The surface covered by the binder was a largely helical patch of a DinB family protein, where aromatic side chains lay among polar and charged ones, with loops at the margins.

Target sequence: MNISRKNALKSIFGALITLPVFSKKQAEKDFLAFKKEFSEAWRSSLDYTLKLYNQMPEEKFDFRYTPESFSFRTQFVHCLTFNTAQICGRLNIPNPHDEKEKKNGFWKNLTKAELETEIKDFYAWVEKTLFETKPEKLMQLESFAGGKIPVWRLFYALENHIIHHRGQVVCYLRLNDITPIGYIGW

The 69-residue minibinder began as: MDVDDLSDEERIAVADRIAELAELISTGRDSSRATKRELAYLLAEGEDDYIVRSALFERGAFDLLFAFT

All structures and binding outcomes here came from computation, not experiment. Each step changed the parent sequence, meaning the best design so far, and was judged against it.

## Step 1: positions 53 and 63

Changing R to Y at position 53 and D to H at position 63 weakened predicted binding. Binder helices 3 and 4 each lost a charge, but neither design could be placed reliably on the target, so contacts offered no explanation.

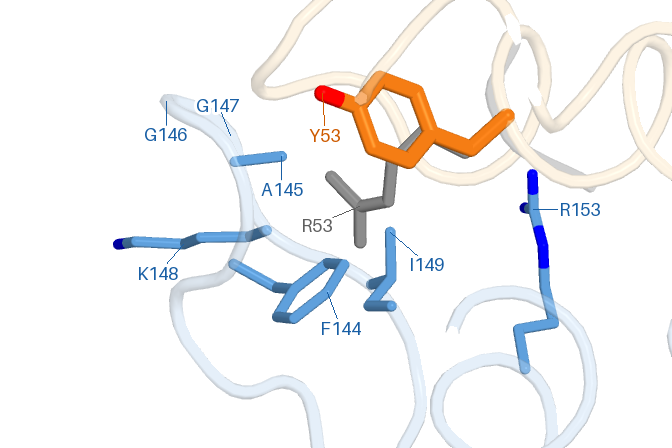
R to Y at position 53 (old side chain gray, new orange), with the old binder laid onto the new pose near target F144, I149 and R153 (blue). These views use one predicted model apiece and draw its polar contacts as dashes; only those that persist from model to model count as bonds in the text.

## Step 2: positions 44, 48 and 62

For A to L at position 44, D to V at position 48 and F to Q at position 62, predicted binding was lower. The changes lay in helix 2, a loop and helix 4, respectively. The binder's placement remained uncertain, as did the cause.

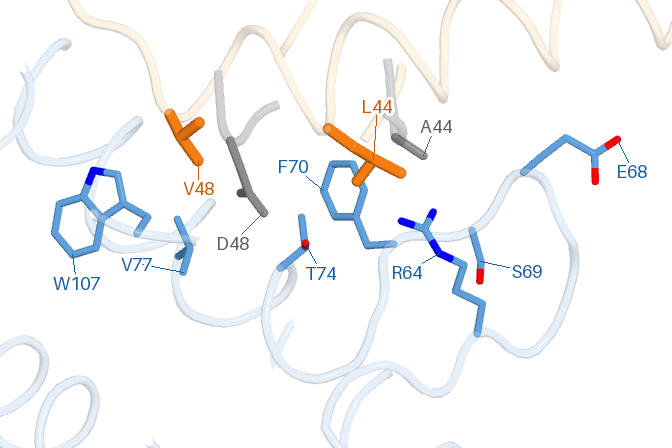
A to L at position 44 and D to V at position 48, with target F70, T74 and V77.

## Step 3: positions 4, 44 and 53

The next changes were D to P at position 4, A to S at position 44 and R to Q at position 53: modelled binding worsened. Again no dependable interface emerged, and the starting design remained the parent sequence.

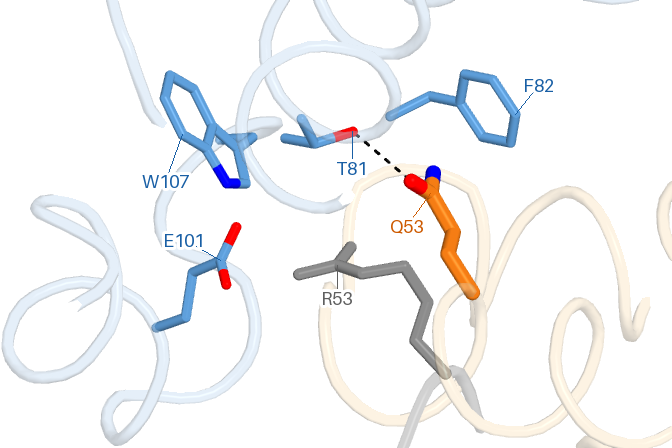
R to Q at position 53, with target T81, F82 and E101.

## Step 4: positions 40 and 57

Relative to the parent sequence, A to G at position 40 and F to K at position 57 made the predicted interaction stronger. The binder now took a defined position, although its G40 (helix 2) only grazed target E68, and its K57 (helix 3) target A85. Lysine may have suited an exposed site better than phenylalanine, but neither change was tested alone. Both were kept.

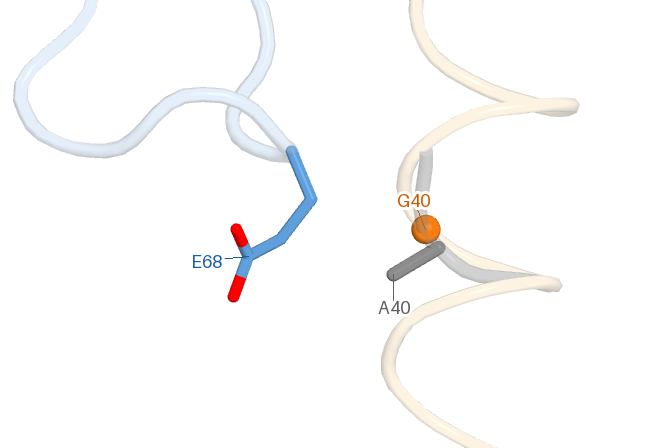
A to G at position 40, with target E68.

## Step 5: position 41

The mutant with Y to E at position 41 had greatly diminished predicted binding. The tyrosine, on helix 2, had rested against target P67 and E68; with glutamate, the binder could no longer be placed reliably. Losing the ring and bringing a negative charge near E68 probably both hurt.

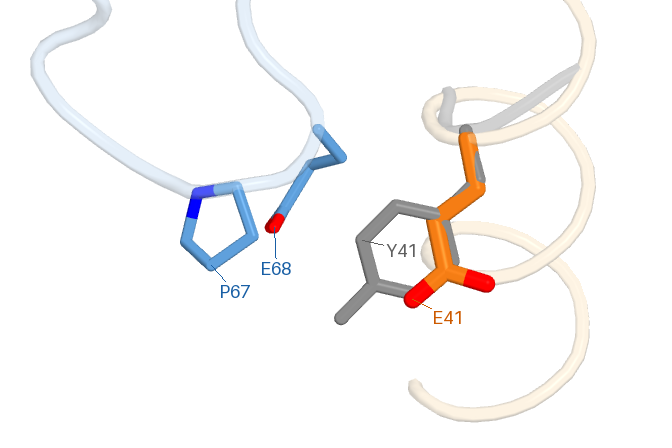
Y to E at position 41, laid onto the earlier pose, with target P67 and E68.

## Step 6: positions 4, 62 and 66

Predicted binding after D to H at position 4, F to A at position 62 and F to M at position 66 was stronger. Binder loop residue 4 traded a salt bridge with target K108 for a backbone hydrogen bond to N104 and packing against G105 and K108. On helix 4, A62 scarcely reached target F82 and lost A85, while M66 kept target F82 and F144 but lost L158 and H161. The new loop contacts may have outweighed the thinner packing. All three changes were carried forward.

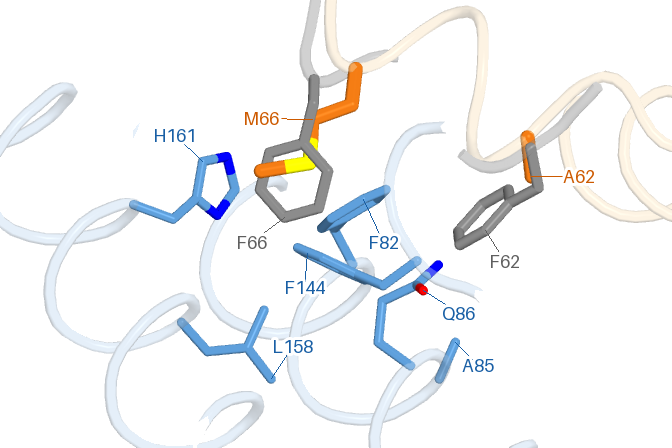
F to M at position 66 and F to A at position 62, with target F82, A85, F144 and H161.

## Step 7: position 62

Changing A to F at position 62 improved predicted binding and was kept. Where alanine had only brushed target F82, the restored ring lay against F82 and A85. This isolated change suggested that covering those nonpolar side chains was worthwhile, and that step 6 had gained despite its alanine.

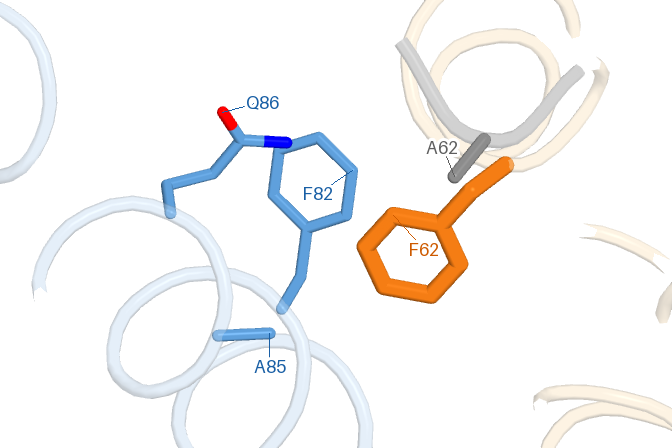
A to F at position 62, with target F82, A85 and Q86.

## Step 8: positions 37 and 50

For R to Q at position 37 and Y to R at position 50, computed binding was lower. Binder Q37, on helix 2, still touched target E68 but lacked the charge for arginine's salt bridge. On helix 3, Y50 had covered target E101 and K102, whereas R50 met only E101. Either loss could have mattered.

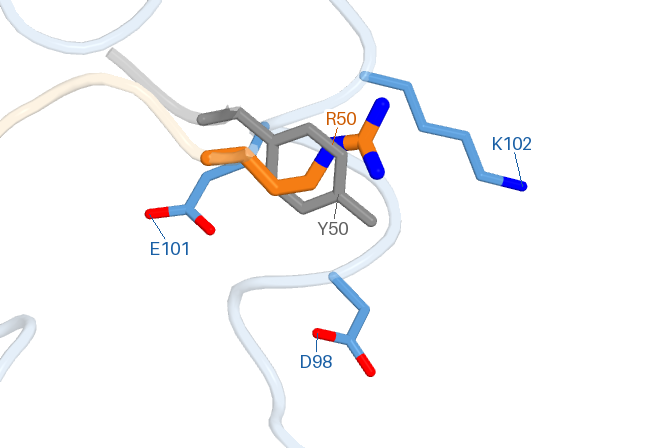
Y to R at position 50, with target D98, E101 and K102.

## Step 9: positions 4, 40 and 66

Here the changes were H to D at position 4, G to A at position 40 and M to F at position 66: predicted binding worsened sharply. Binder D4 regained its salt bridge with target K108 but gave up N104 and G105. Binder A40 pressed on target E68, and F66 added target F144. Elsewhere, contacts with target T74, W107 and Q168 were lost and others with T81 and H78 gained, leaving no single clear cause.

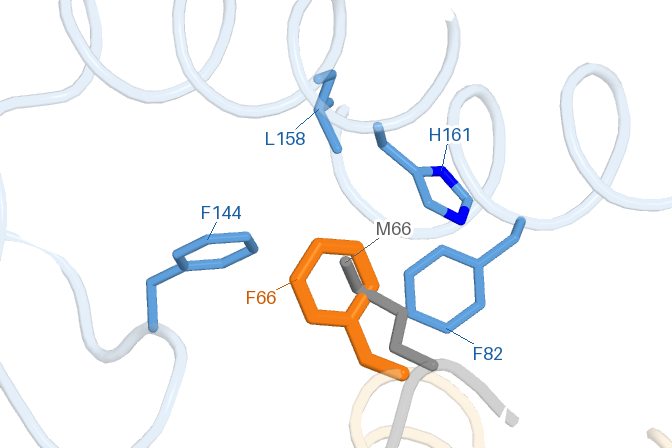
M to F at position 66, with target F82, F144, L158 and H161.

## Step 10: positions 4 and 47

Compared with the parent sequence, H to D at position 4 and E to L at position 47 made the modelled interaction much weaker. On helix 2, E47 had touched target F70 and T74 and hydrogen-bonded to H78; leucine met F70 and F82. Binder D4 again lost target N104 and G105. Its presence in two large setbacks cast suspicion on it, without isolating it.

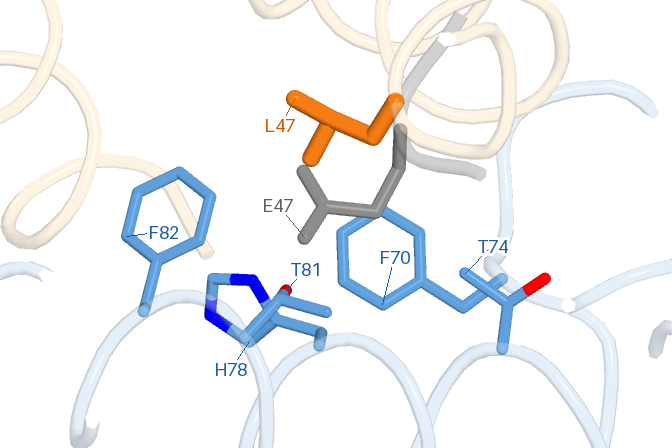
E to L at position 47, with target F70, T74, H78 and F82.

## Step 11: positions 62 and 66

In the mutant with F to Y at position 62 and M to F at position 66, predicted binding was enhanced. Binder Y62 stayed against target F82 and A85, while F66 reached target F144 in addition to methionine's partners, F82 and H161. A ring plausibly fitted this aromatic cluster better than a flexible chain. Binder T69 also gained packing against target H78. Both changes were retained.

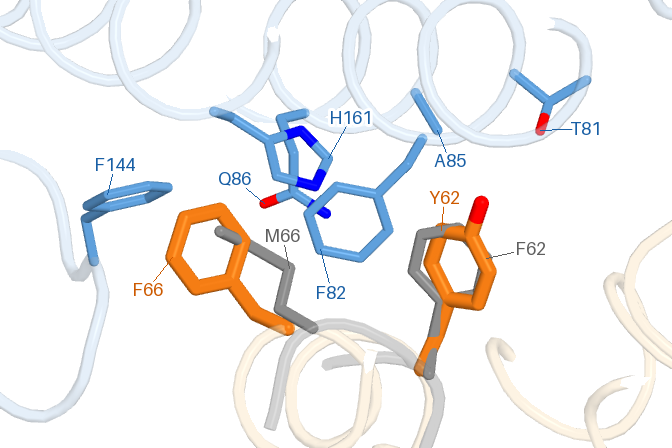
M to F at position 66 and F to Y at position 62, with target F82, A85, F144 and H161.

## Step 12: positions 11, 48 and 53

Binding after R to L at position 11, D to F at position 48 and R to H at position 53 was predicted to be far weaker. Binder R11, on helix 1, had hydrogen-bonded to target N104, and D48 to target T74, while R53 had formed a salt bridge with target E101. The replacements were poorly equipped for these links, which may explain why no reliable complex emerged.

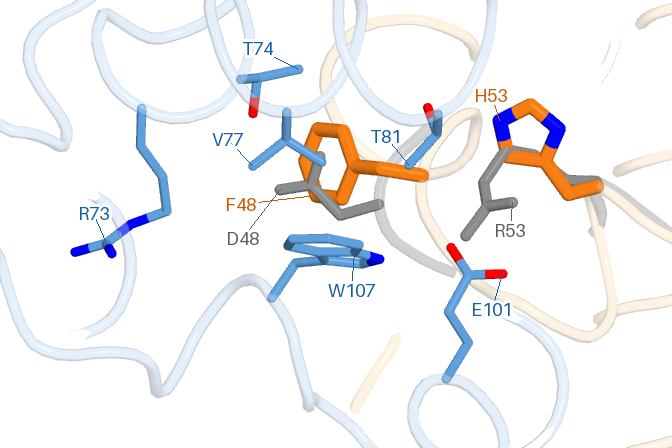
D to F at position 48 and R to H at position 53, laid onto the earlier pose, with target T74, V77, T81 and E101.

## Step 13: positions 53, 63 and 69

Changing R to I at position 53, D to N at position 63 and T to S at position 69 greatly weakened predicted binding and left the placement uncertain. Binder R53 and D63 had paired with target E101 and R90, salt bridges unavailable to neutral replacements. At the binder's tail, serine lacked the methyl group that may have helped threonine nestle against target F70 and H78.

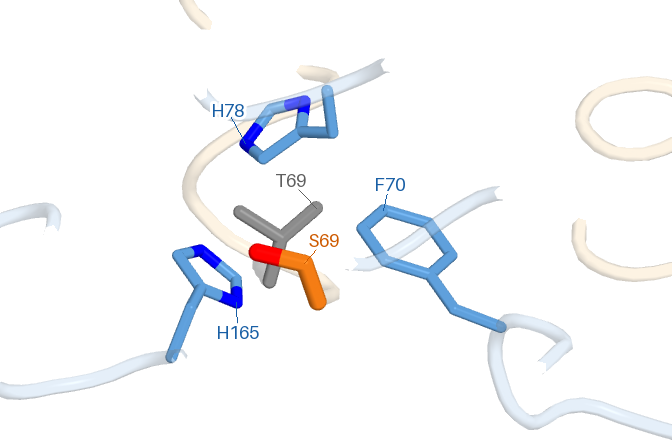
T to S at position 69, with target F70, H78 and H165.

## Step 14: positions 53 and 57

For R to Y at position 53 and K to E at position 57, predicted binding was much lower, with no trustworthy placement. Binder K57 had only skimmed target A85 and N95, so losing the bridge from R53 to target E101 seemed the likelier cause, though the charge reversal could have contributed.

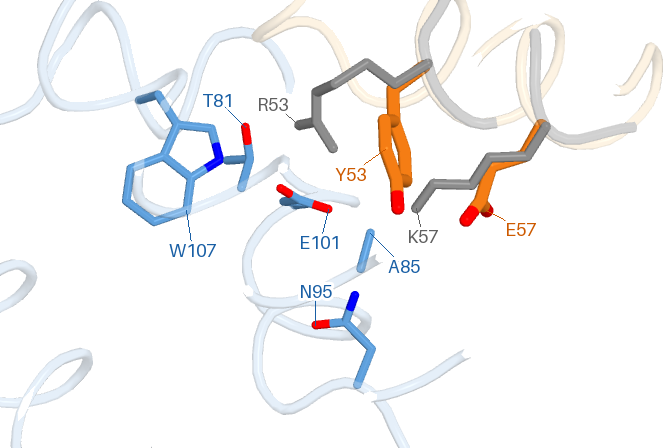
R to Y at position 53 and K to E at position 57, with target T81, A85, N95 and E101.

## Step 15: positions 47, 62 and 65

This step combined E to L at position 47, Y to F at position 62 and L to V at position 65: computed binding improved. Binder L47 exchanged target T74 and H78 for F82 while keeping F70. Binder F62 added target Q86, and V65, like leucine, hardly met target F82. Better nonpolar packing was a plausible reason, and the result pointed further toward binder D4 as the liability in step 10. All three changes were kept.

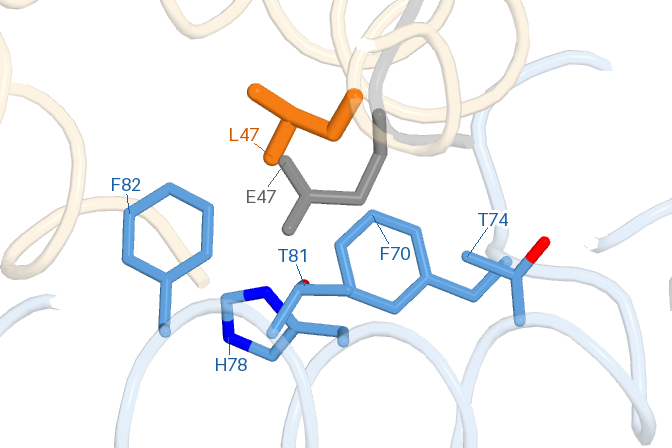
E to L at position 47, with target F70, T74, H78 and F82.

## Step 16: positions 11, 37 and 53

Against the parent sequence, R to K at position 11, R to V at position 37 and R to G at position 53 made the predicted interaction far weaker. Binder K11 preserved the hydrogen bond to target N104, but V37 lost the salt bridge with target E68, and G53 let go of target T81, F82 and E101. Binder D48 also parted from target T74. Glycine may additionally have loosened helix 3.

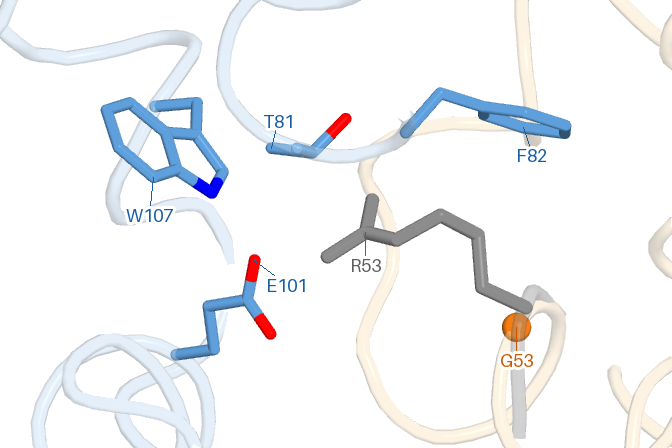
R to G at position 53, with target T81, F82, E101 and W107.

## The resulting design

The design from step 15 was the best overall, with a confidently modelled interface and far better predicted binding than the start: MDVHDLSDEERIAVADRIAELAELISTGRDSSRATKRELGYLLAEGLDDYIVRSALKERGAFDLVFAFT

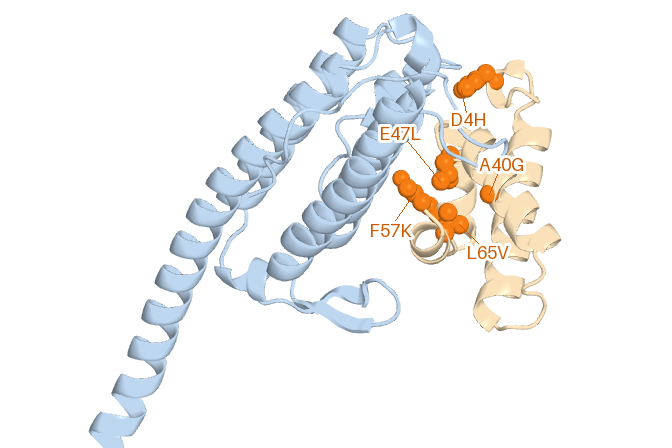
The whole final complex, with the target pale blue, the binder pale orange and side chains that differ from the start as orange spheres.

The predictions favored nonpolar side chains around target F82: phenylalanine at binder position 62, an aromatic ring at 66 that also reached target F144, and leucine at 47 that also met target F70. They also favored tyrosine at 41, against target E68. Only positions 41 and 62 were tested singly, so other preferences were inferred from combined changes.

Around that center, the predictions favored complementary charges, with binder R37, R53 and D63 facing target E68, E101 and R90, respectively, and hydrogen bonds from binder H4 to target N104 and from binder D48 to target T74. They disfavored glutamate at 41, alanine at 62 and probably aspartate at 4, and every variant that replaced binder R53 was predicted to bind less well.